The binder covers a surface of a DUF2158 domain-containing protein that centres on an exposed β-strand. Nonpolar side chains lie along and beside this strand, with a short helix on one flank and acidic residues around the rim. The binder, a 94-residue miniprotein, pairs its own first strand with the target's and brings helices up on either side.

Target sequence: MSDPKLLDSKNQVVALGDIVRVVTLSKKFIKSFPEEERILIESMIGNFFKVMAIDEEGQPCVMREWHDEHGLLQTHVIALDPEEMEKI

Starting binder sequence: MRELIERVRERAYRIAREDGDPEGIRAPWILRRDEETGEARYIAAIADSERRRIYIIDLEREEVYEVPYDGERLRELSPRELASIVFEVLRELR

Structure prediction before any mutation:
Amino acid sequence: MSDPKLLDSKNQVVALGDIVRVVTLSKKFIKSFPEEERILIESMIGNFFKVMAIDEEGQPCVMREWHDEHGLLQTHVIALDPEEMEKI
Amino acid sequence: MRELIERVRERAYRIAREDGDPEGIRAPWILRRDEETGEARYIAAIADSERRRIYIIDLEREEVYEVPYDGERLRELSPRELASIVFEVLRELR
């Protein structure tokens, strides 16, 4: 079975536990975030993340944590499109 | 969408304070893509140990789903585990 949502930007199969580099994020996706979070989301570009889940629509997800201005731990679990990642 | 995000954060903070662990907020922001627009679709999950519930909040639809869960185990869930539970619930709703 072929699942195009599980391919990276080089047509490699991406599976749970793989390491991907976030090669780009769409401008519409980035602009969907509050301004305070946009810098954090943009900082993912060029960096490496472990695929920690496959979401309910079949997309690989990566996770990042940060501490907000109150010192509270916050988490993004972000589904990636094939063109946004490259399996390492 | 920003106002809803802030309300979810405030609820998560209140729950963590009631549990006596304000650093243990477990409110992952699950960010999916809208297939038509490419914009983020926000789903939040809040683990509430005292009420023995996981609240799954679809910010775009303004819908809340409640999932019963063992209160002591809720205090031990990682954000990864909580996200996995959310994905299982969402698959059943499809």

All structures and effects on binding described here come from a prediction model, and none from a laboratory experiment. Each design alters the running best, which is initially the starting binder, and is compared with it.

## Design 1: Ala27Leu/Ala83Leu

Benchmarked against the running best, the Ala27Leu/Ala83Leu variant ranks far higher for predicted binding. In the binder's first strand, Ala27 only grazes target Gln74 and Thr75, whereas Leu27 rests against Gln74 and forms backbone hydrogen bonds with Leu73 and Thr75. In the second helix, Ala83 hardly reaches target Val77, while Leu83 meets both Val77 and Ala53.

The larger nonpolar side chains plausibly fill space that alanine leaves empty, although this design cannot divide the credit between them. Both changes are carried forward.

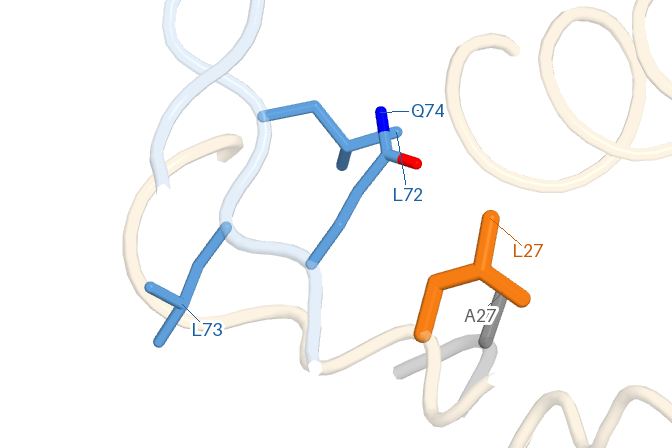
Ala27Leu beside target Leu72, Leu73 and Gln74, with the old side chain in gray, the new one in orange and the target's residues in blue. Throughout, dashed lines are the polar contacts of just the one model drawn; the description keeps to bonds found in a majority of the models.

## Design 2: Pro22Leu

With the running best as the baseline, Pro22Leu raises predicted affinity for the target. In the loop before the binder's first strand, proline just brushes target Leu72. Leucine settles against Gly71 and Leu72 and makes a backbone hydrogen bond with Leu73. That bond does not persist in later models, so the added nonpolar contact, perhaps helped by a less constrained backbone, is the likelier explanation. The change is kept.

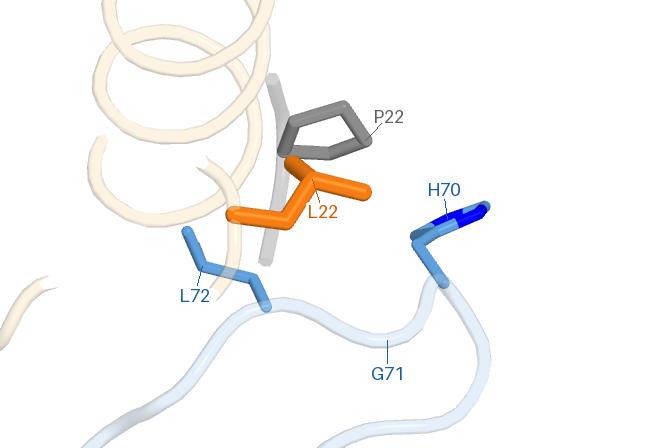
Pro22Leu with target His70, Gly71 and Leu72.

## Design 3: Phe87Leu

Phe87Leu makes predicted binding weaker. From the binder's second helix, the phenylalanine ring spans target Ala53, Asp55 and Cys61, and of these leucine retains only Asp55. Though also hydrophobic, leucine appears too small to cover this patch as a broad, flat ring does. Phe87 stays.

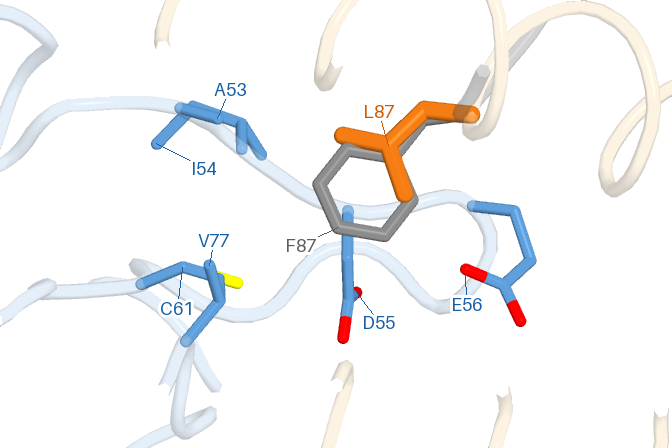
Phe87Leu with target Ala53, Ile54, Asp55, Glu56, Cys61 and Val77.

## Design 4: Pro28Met

Pro28Met is expected to improve binding. Position 28 lies within the binder's first strand, where proline makes only glancing contact with target Thr75 and Val77. Methionine lies firmly against Thr75, and elsewhere binder Tyr13 gains a hydrogen bond to target Asp68. Proline lacks a backbone NH and fits poorly inside β-strands, so the benefit may come from a more regular strand as well as a longer side chain. Met28 joins the running best.

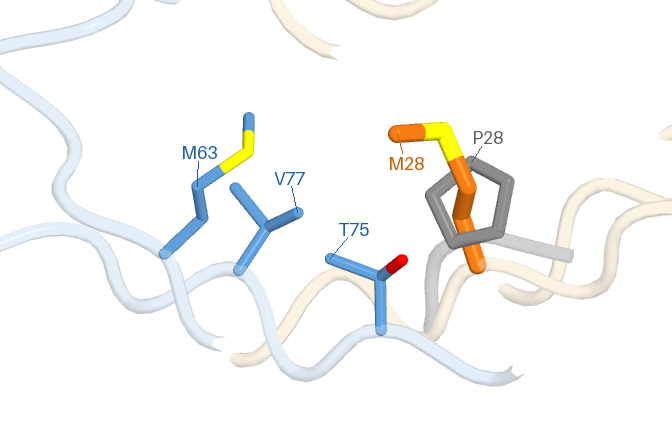
Pro28Met with target Met63, Thr75 and Val77.

## Design 5: Arg91Lys

The binder with Arg91Lys is a comparable hit to the running best in the predictions. Near the end of the binder's second helix, arginine leans on target Glu56 and donates a hydrogen bond to the backbone of Ile54. Lysine loses the bond but preserves the Glu56 contact and the positive charge, which suggests that the bond adds little. Arg91 is retained.

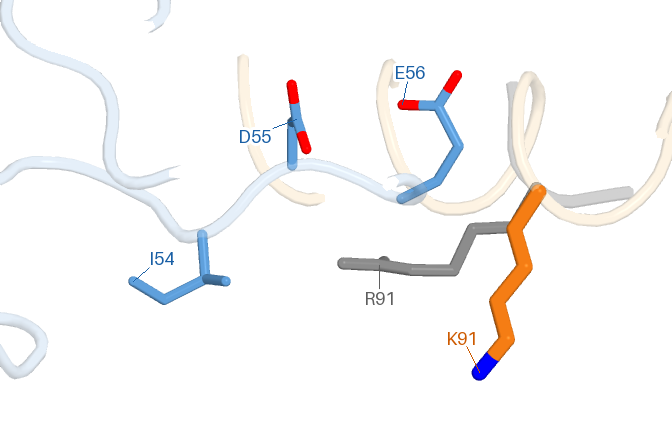
Arg91Lys with target Ile54, Asp55 and Glu56.

## Design 6: Arg26Gln

Carrying Arg26Gln, the binder is predicted to bind better than the running best. Both side chains at this first-strand position lie against target Leu73. Farther along, binder Ile30 gains contact with target Val77, while binder Arg80 loses contact with target Leu16. These shifts do not clearly explain the gain, though an uncharged side chain may sit more comfortably beside a leucine. Gln26 is carried forward.

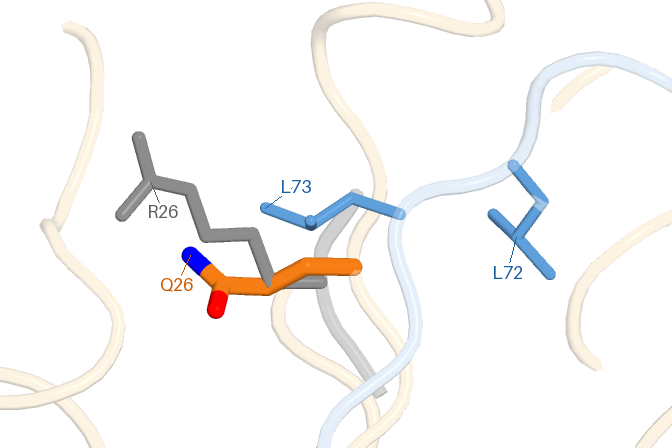
Arg26Gln with target Leu72 and Leu73.

## Design 7: Trp29Phe

Set against the running best, the Trp29Phe variant ranks lower for predicted binding. In the middle of the binder's first strand, tryptophan hydrogen-bonds to target Gln74 and rests against His76. Phenylalanine preserves the backbone pairing with Thr75 and Val77 but loses both of those interactions, and binder Leu31 also parts from His76. The smaller ring has no NH to donate, so both size and hydrogen bonding probably matter here. Trp29 remains.

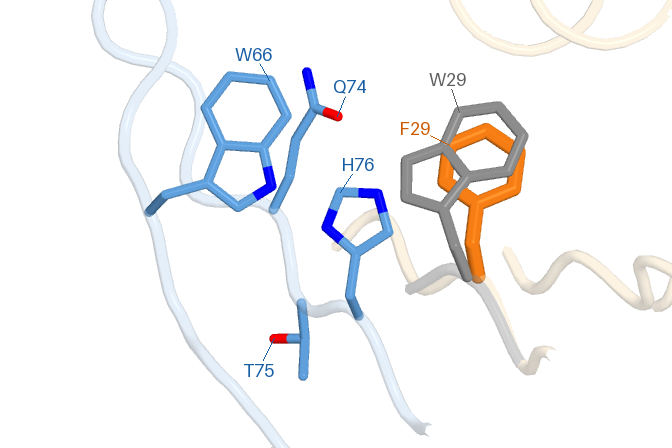
Trp29Phe with target Trp66, Gln74, Thr75 and His76.

## Design 8: Ala12Gly/Leu90Asn

Relative to the running best, Ala12Gly/Leu90Asn lowers predicted affinity for the target. In the binder's first helix, Ala12 lightly touches target Leu72, and glycine makes no lasting contact. In the second helix, Leu90 lies against target Glu56, which asparagine scarcely reaches. Nearby, binder Phe87 loses target Ile54 and binder Arg91 loses Glu56.

Glycine and asparagine both favor helices less than the residues they replace, so either change could loosen the interface, and their effects cannot be separated. Neither is kept.

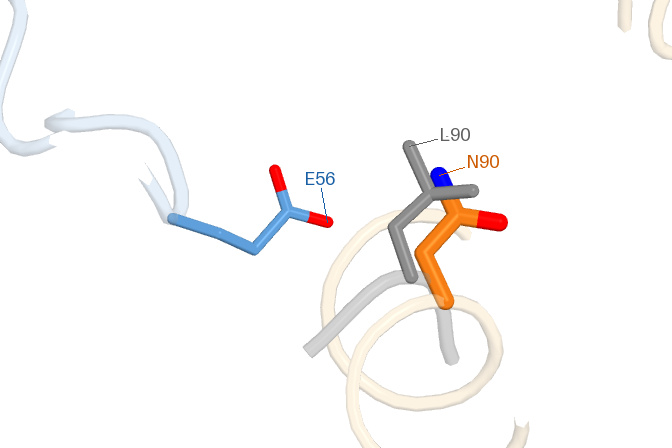
Leu90Asn with target Glu56.

## Design 9: Leu22Val

Leu22Val makes predicted binding no different. From the binder's loop, valine covers target Gly71 and Leu72 just as leucine does. This site seems to need a modest nonpolar side chain without being particular about its branching. The running best keeps Leu22.

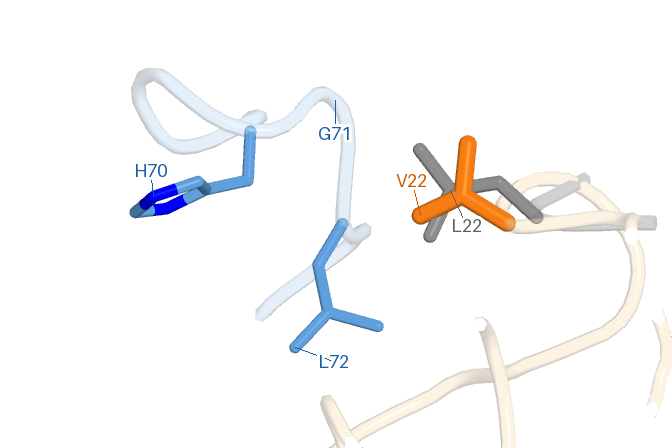
Leu22Val with target His70, Gly71 and Leu72.

## Design 10: Arg2Lys

Arg2Lys is expected to leave binding as is. At the start of the binder's first helix, arginine only skims target Pro34, and lysine has no consistent partner. Exchanging one positive side chain for another at the fringe of the interface apparently costs little. The change is not adopted.

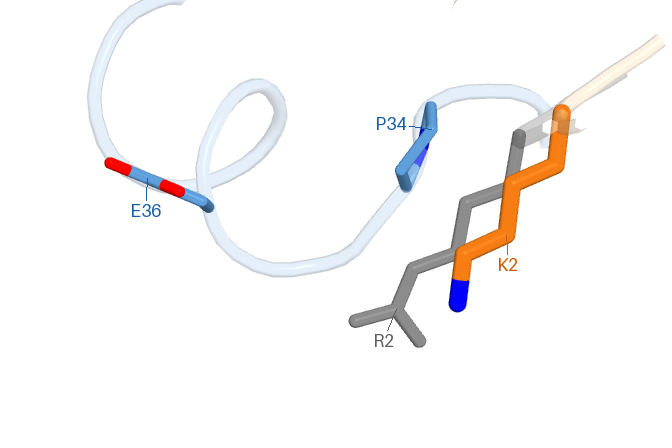
Arg2Lys with target Pro34 and Glu36.

## Design 11: Glu60Lys

The binder with Glu60Lys is predicted to be a hit on a par with the running best. Position 60 sits in a binder loop, and neither side chain makes sustained contact with the target. The reversed charge is probably too distant from the target's acidic rim to matter. Glu60 stays.

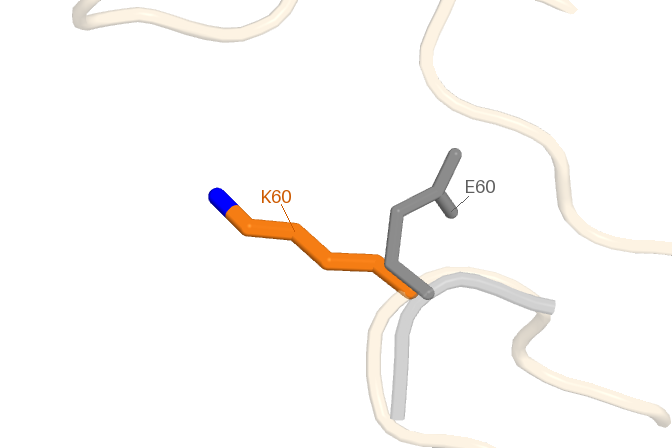
Glu60Lys, with no target residue close enough to be drawn.

## Design 12: Arg33Glu

Carrying Arg33Glu, the binder is predicted to bind like the running best. At the far end of the binder's first strand, arginine lies against target Phe29, hydrogen-bonds to the backbone of Ala79 and forms salt bridges with Asp81 and Glu84. Glutamate gives all this up and puts a negative charge near those same acids.

The contacts would suggest a penalty and do not explain the outcome. Salt bridges open to water can contribute less than their appearance implies, which may be the case here. Arg33 is retained.

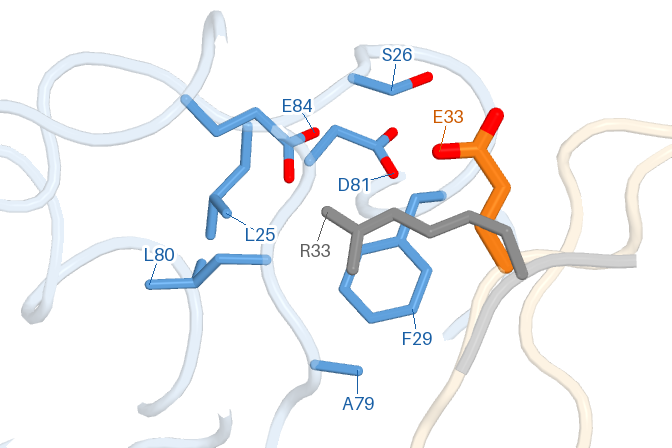
Arg33Glu with target residues including Phe29, Ala79, Asp81 and Glu84.

## Design 13: Arg2His

Benchmarked against the running best, the Arg2His variant ranks about equally for predicted binding. At the tip of the binder's first helix, histidine rests against target Pro34, which arginine merely grazes. Since lysine also fares alike with no steady contact, this peripheral position seems to have little influence. Arg2 remains.

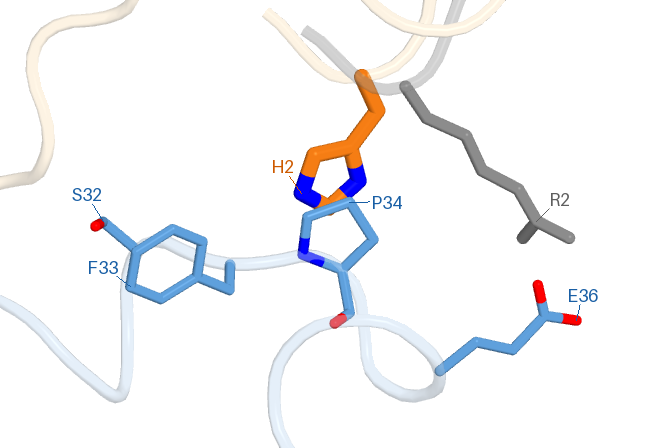
Arg2His with target Ser32, Phe33, Pro34 and Glu36.

## Design 14: Leu27Ala

With the running best as the baseline, Leu27Ala lowers predicted affinity for the target. Restoring alanine to the binder's first strand leaves the backbone hydrogen bonds with target Leu73 and Thr75 intact but removes the side-chain contacts with Leu72 and Gln74. Binder Leu22 also loses target Gly71, and binder Tyr13 loses its bond to target Asp68.

Because Leu83 is still present, this design isolates a contribution from Leu27, whose bulk probably helps organize the surrounding contacts. Leu27 stays.

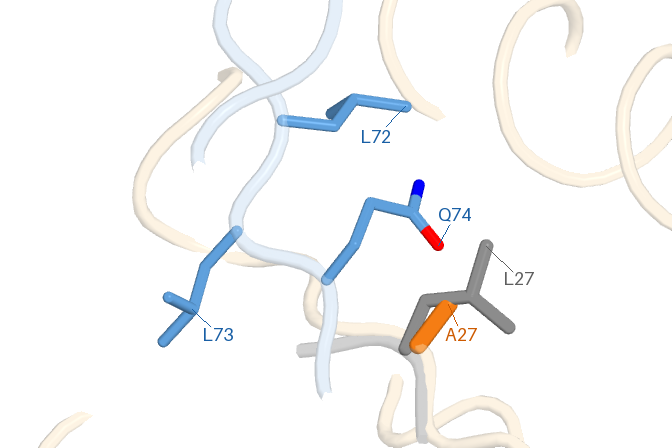
Leu27Ala with target Leu72, Leu73 and Gln74.

## Design 15: Leu22Val/Trp29Phe

Leu22Val/Trp29Phe makes predicted binding weaker. In the binder's loop, valine again maintains contact with target Gly71 and Leu72. In the strand, phenylalanine finds target Phe33 but once more gives up the Gln74 hydrogen bond and the His76 contact. Taken singly, Leu22Val is neutral and Trp29Phe unfavorable, so losing tryptophan is the probable cause, and the new aromatic contact does not appear to compensate. Neither change is carried forward.

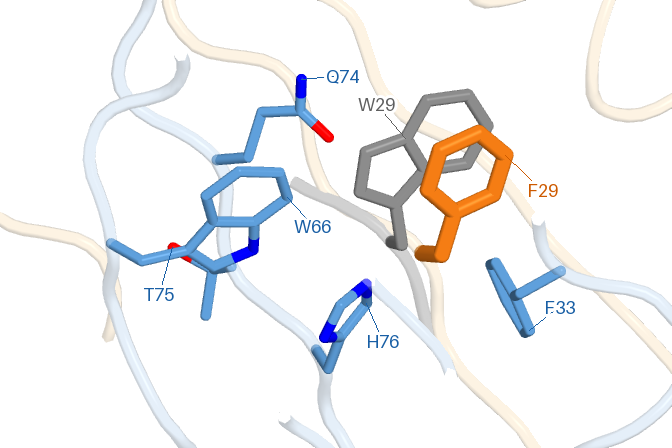
Trp29Phe with target Phe33, Trp66, Gln74, Thr75 and His76.

## Design 16: Arg32Ala

Arg32Ala is expected to weaken binding greatly. From the binder's first strand, arginine forms salt bridges with target Asp55 and Glu56 and lies along Ala79. Alanine retains only a faint touch of Ala79. The binder's second helix and tail are affected too: Phe87 loses target Ile54, and Leu90 and Arg94 lose interactions with target Glu56.

Unlike its neighbor Arg33, Arg32 seems to anchor a wider network, perhaps by holding these acidic residues where the helix can meet them. It is retained.

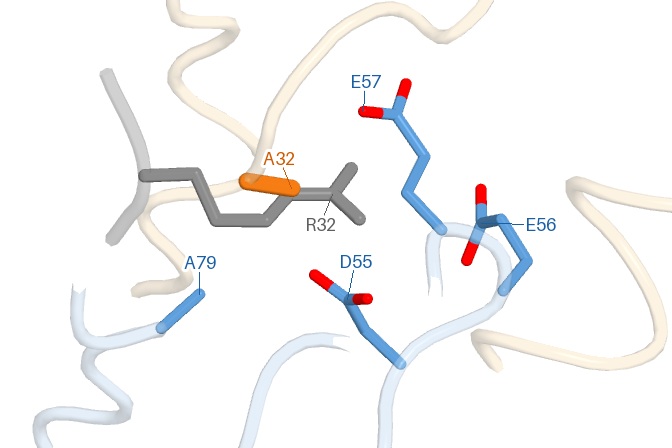
Arg32Ala with target Asp55, Glu56, Glu57 and Ala79.

## Design 17: Gln26Arg/Glu39Arg

The binder with Gln26Arg/Glu39Arg is a weaker predicted hit than the running best. In the binder's first strand, Gln26 lies against target Leu73, whereas arginine only brushes Leu73 and Glu65. In the second strand, Glu39 rests on target Ser32, while arginine makes just fleeting contact with Lys28, Phe29 and Ser32. Binder Arg32 also loses its salt bridge with target Asp55.

Undoing the favorable Arg26Gln could account for the decline. A positive charge near target Lys28 might add to it, but Glu39Arg is never tried alone. Neither change is kept.

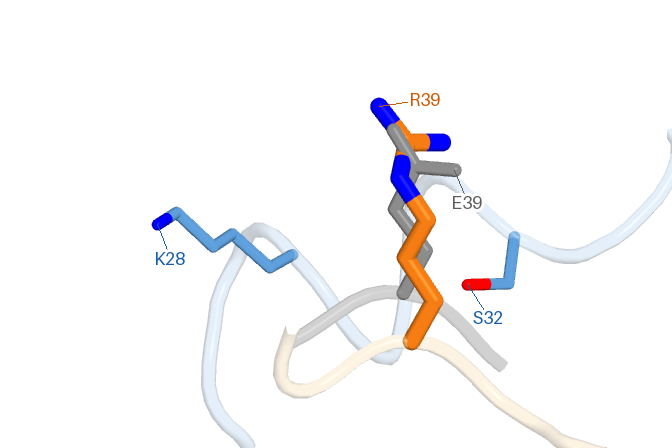
Glu39Arg with target Lys28 and Ser32.

## The overall best design

The best binder is design 6, which combines Pro22Leu, Arg26Gln, Ala27Leu, Pro28Met and Ala83Leu. Its interface is modelled with confidence, and its predicted binding is far better than that of the starting binder.

Final binder sequence: MRELIERVRERAYRIAREDGDLEGIQLMWILRRDEETGEARYIAAIADSERRRIYIIDLEREEVYEVPYDGERLRELSPRELLSIVFEVLRELR

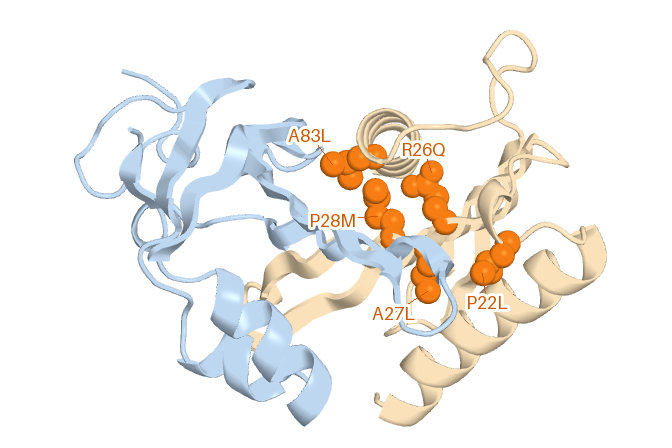
The whole final complex, with the target in pale blue, the binder in pale orange and the side chains that differ from the start as orange spheres.

## What this target wants from a binder

The predictions favor a binder strand that pairs with the target's backbone from Leu73 to Ala79 and covers the adjoining surface with substantial side chains. On the binder, that means leucine at 27, methionine over proline at 28, and tryptophan at 29 to engage target Gln74 and His76. Binder Leu31, never varied, extends this cover to target Phe29, Phe33 and Ile78. Glutamine is preferred to arginine at binder position 26, and either leucine or valine suits 22.

From the binder's second helix, the models favor an aromatic ring at 87 over target Ala53 and Cys61. Leu83 and Leu90 are reasonable to keep, though neither is varied alone. Among the charges tested, binder Arg32, facing target Asp55 and Glu56, appears to matter most, while binder positions 2, 33, 60 and 91 tolerate the changes tried.

The predictions argue against proline at binder positions 22 and 28, against shrinking the side chains at 27, 29, 32 or 87, and against assuming that every modelled salt bridge is equally valuable.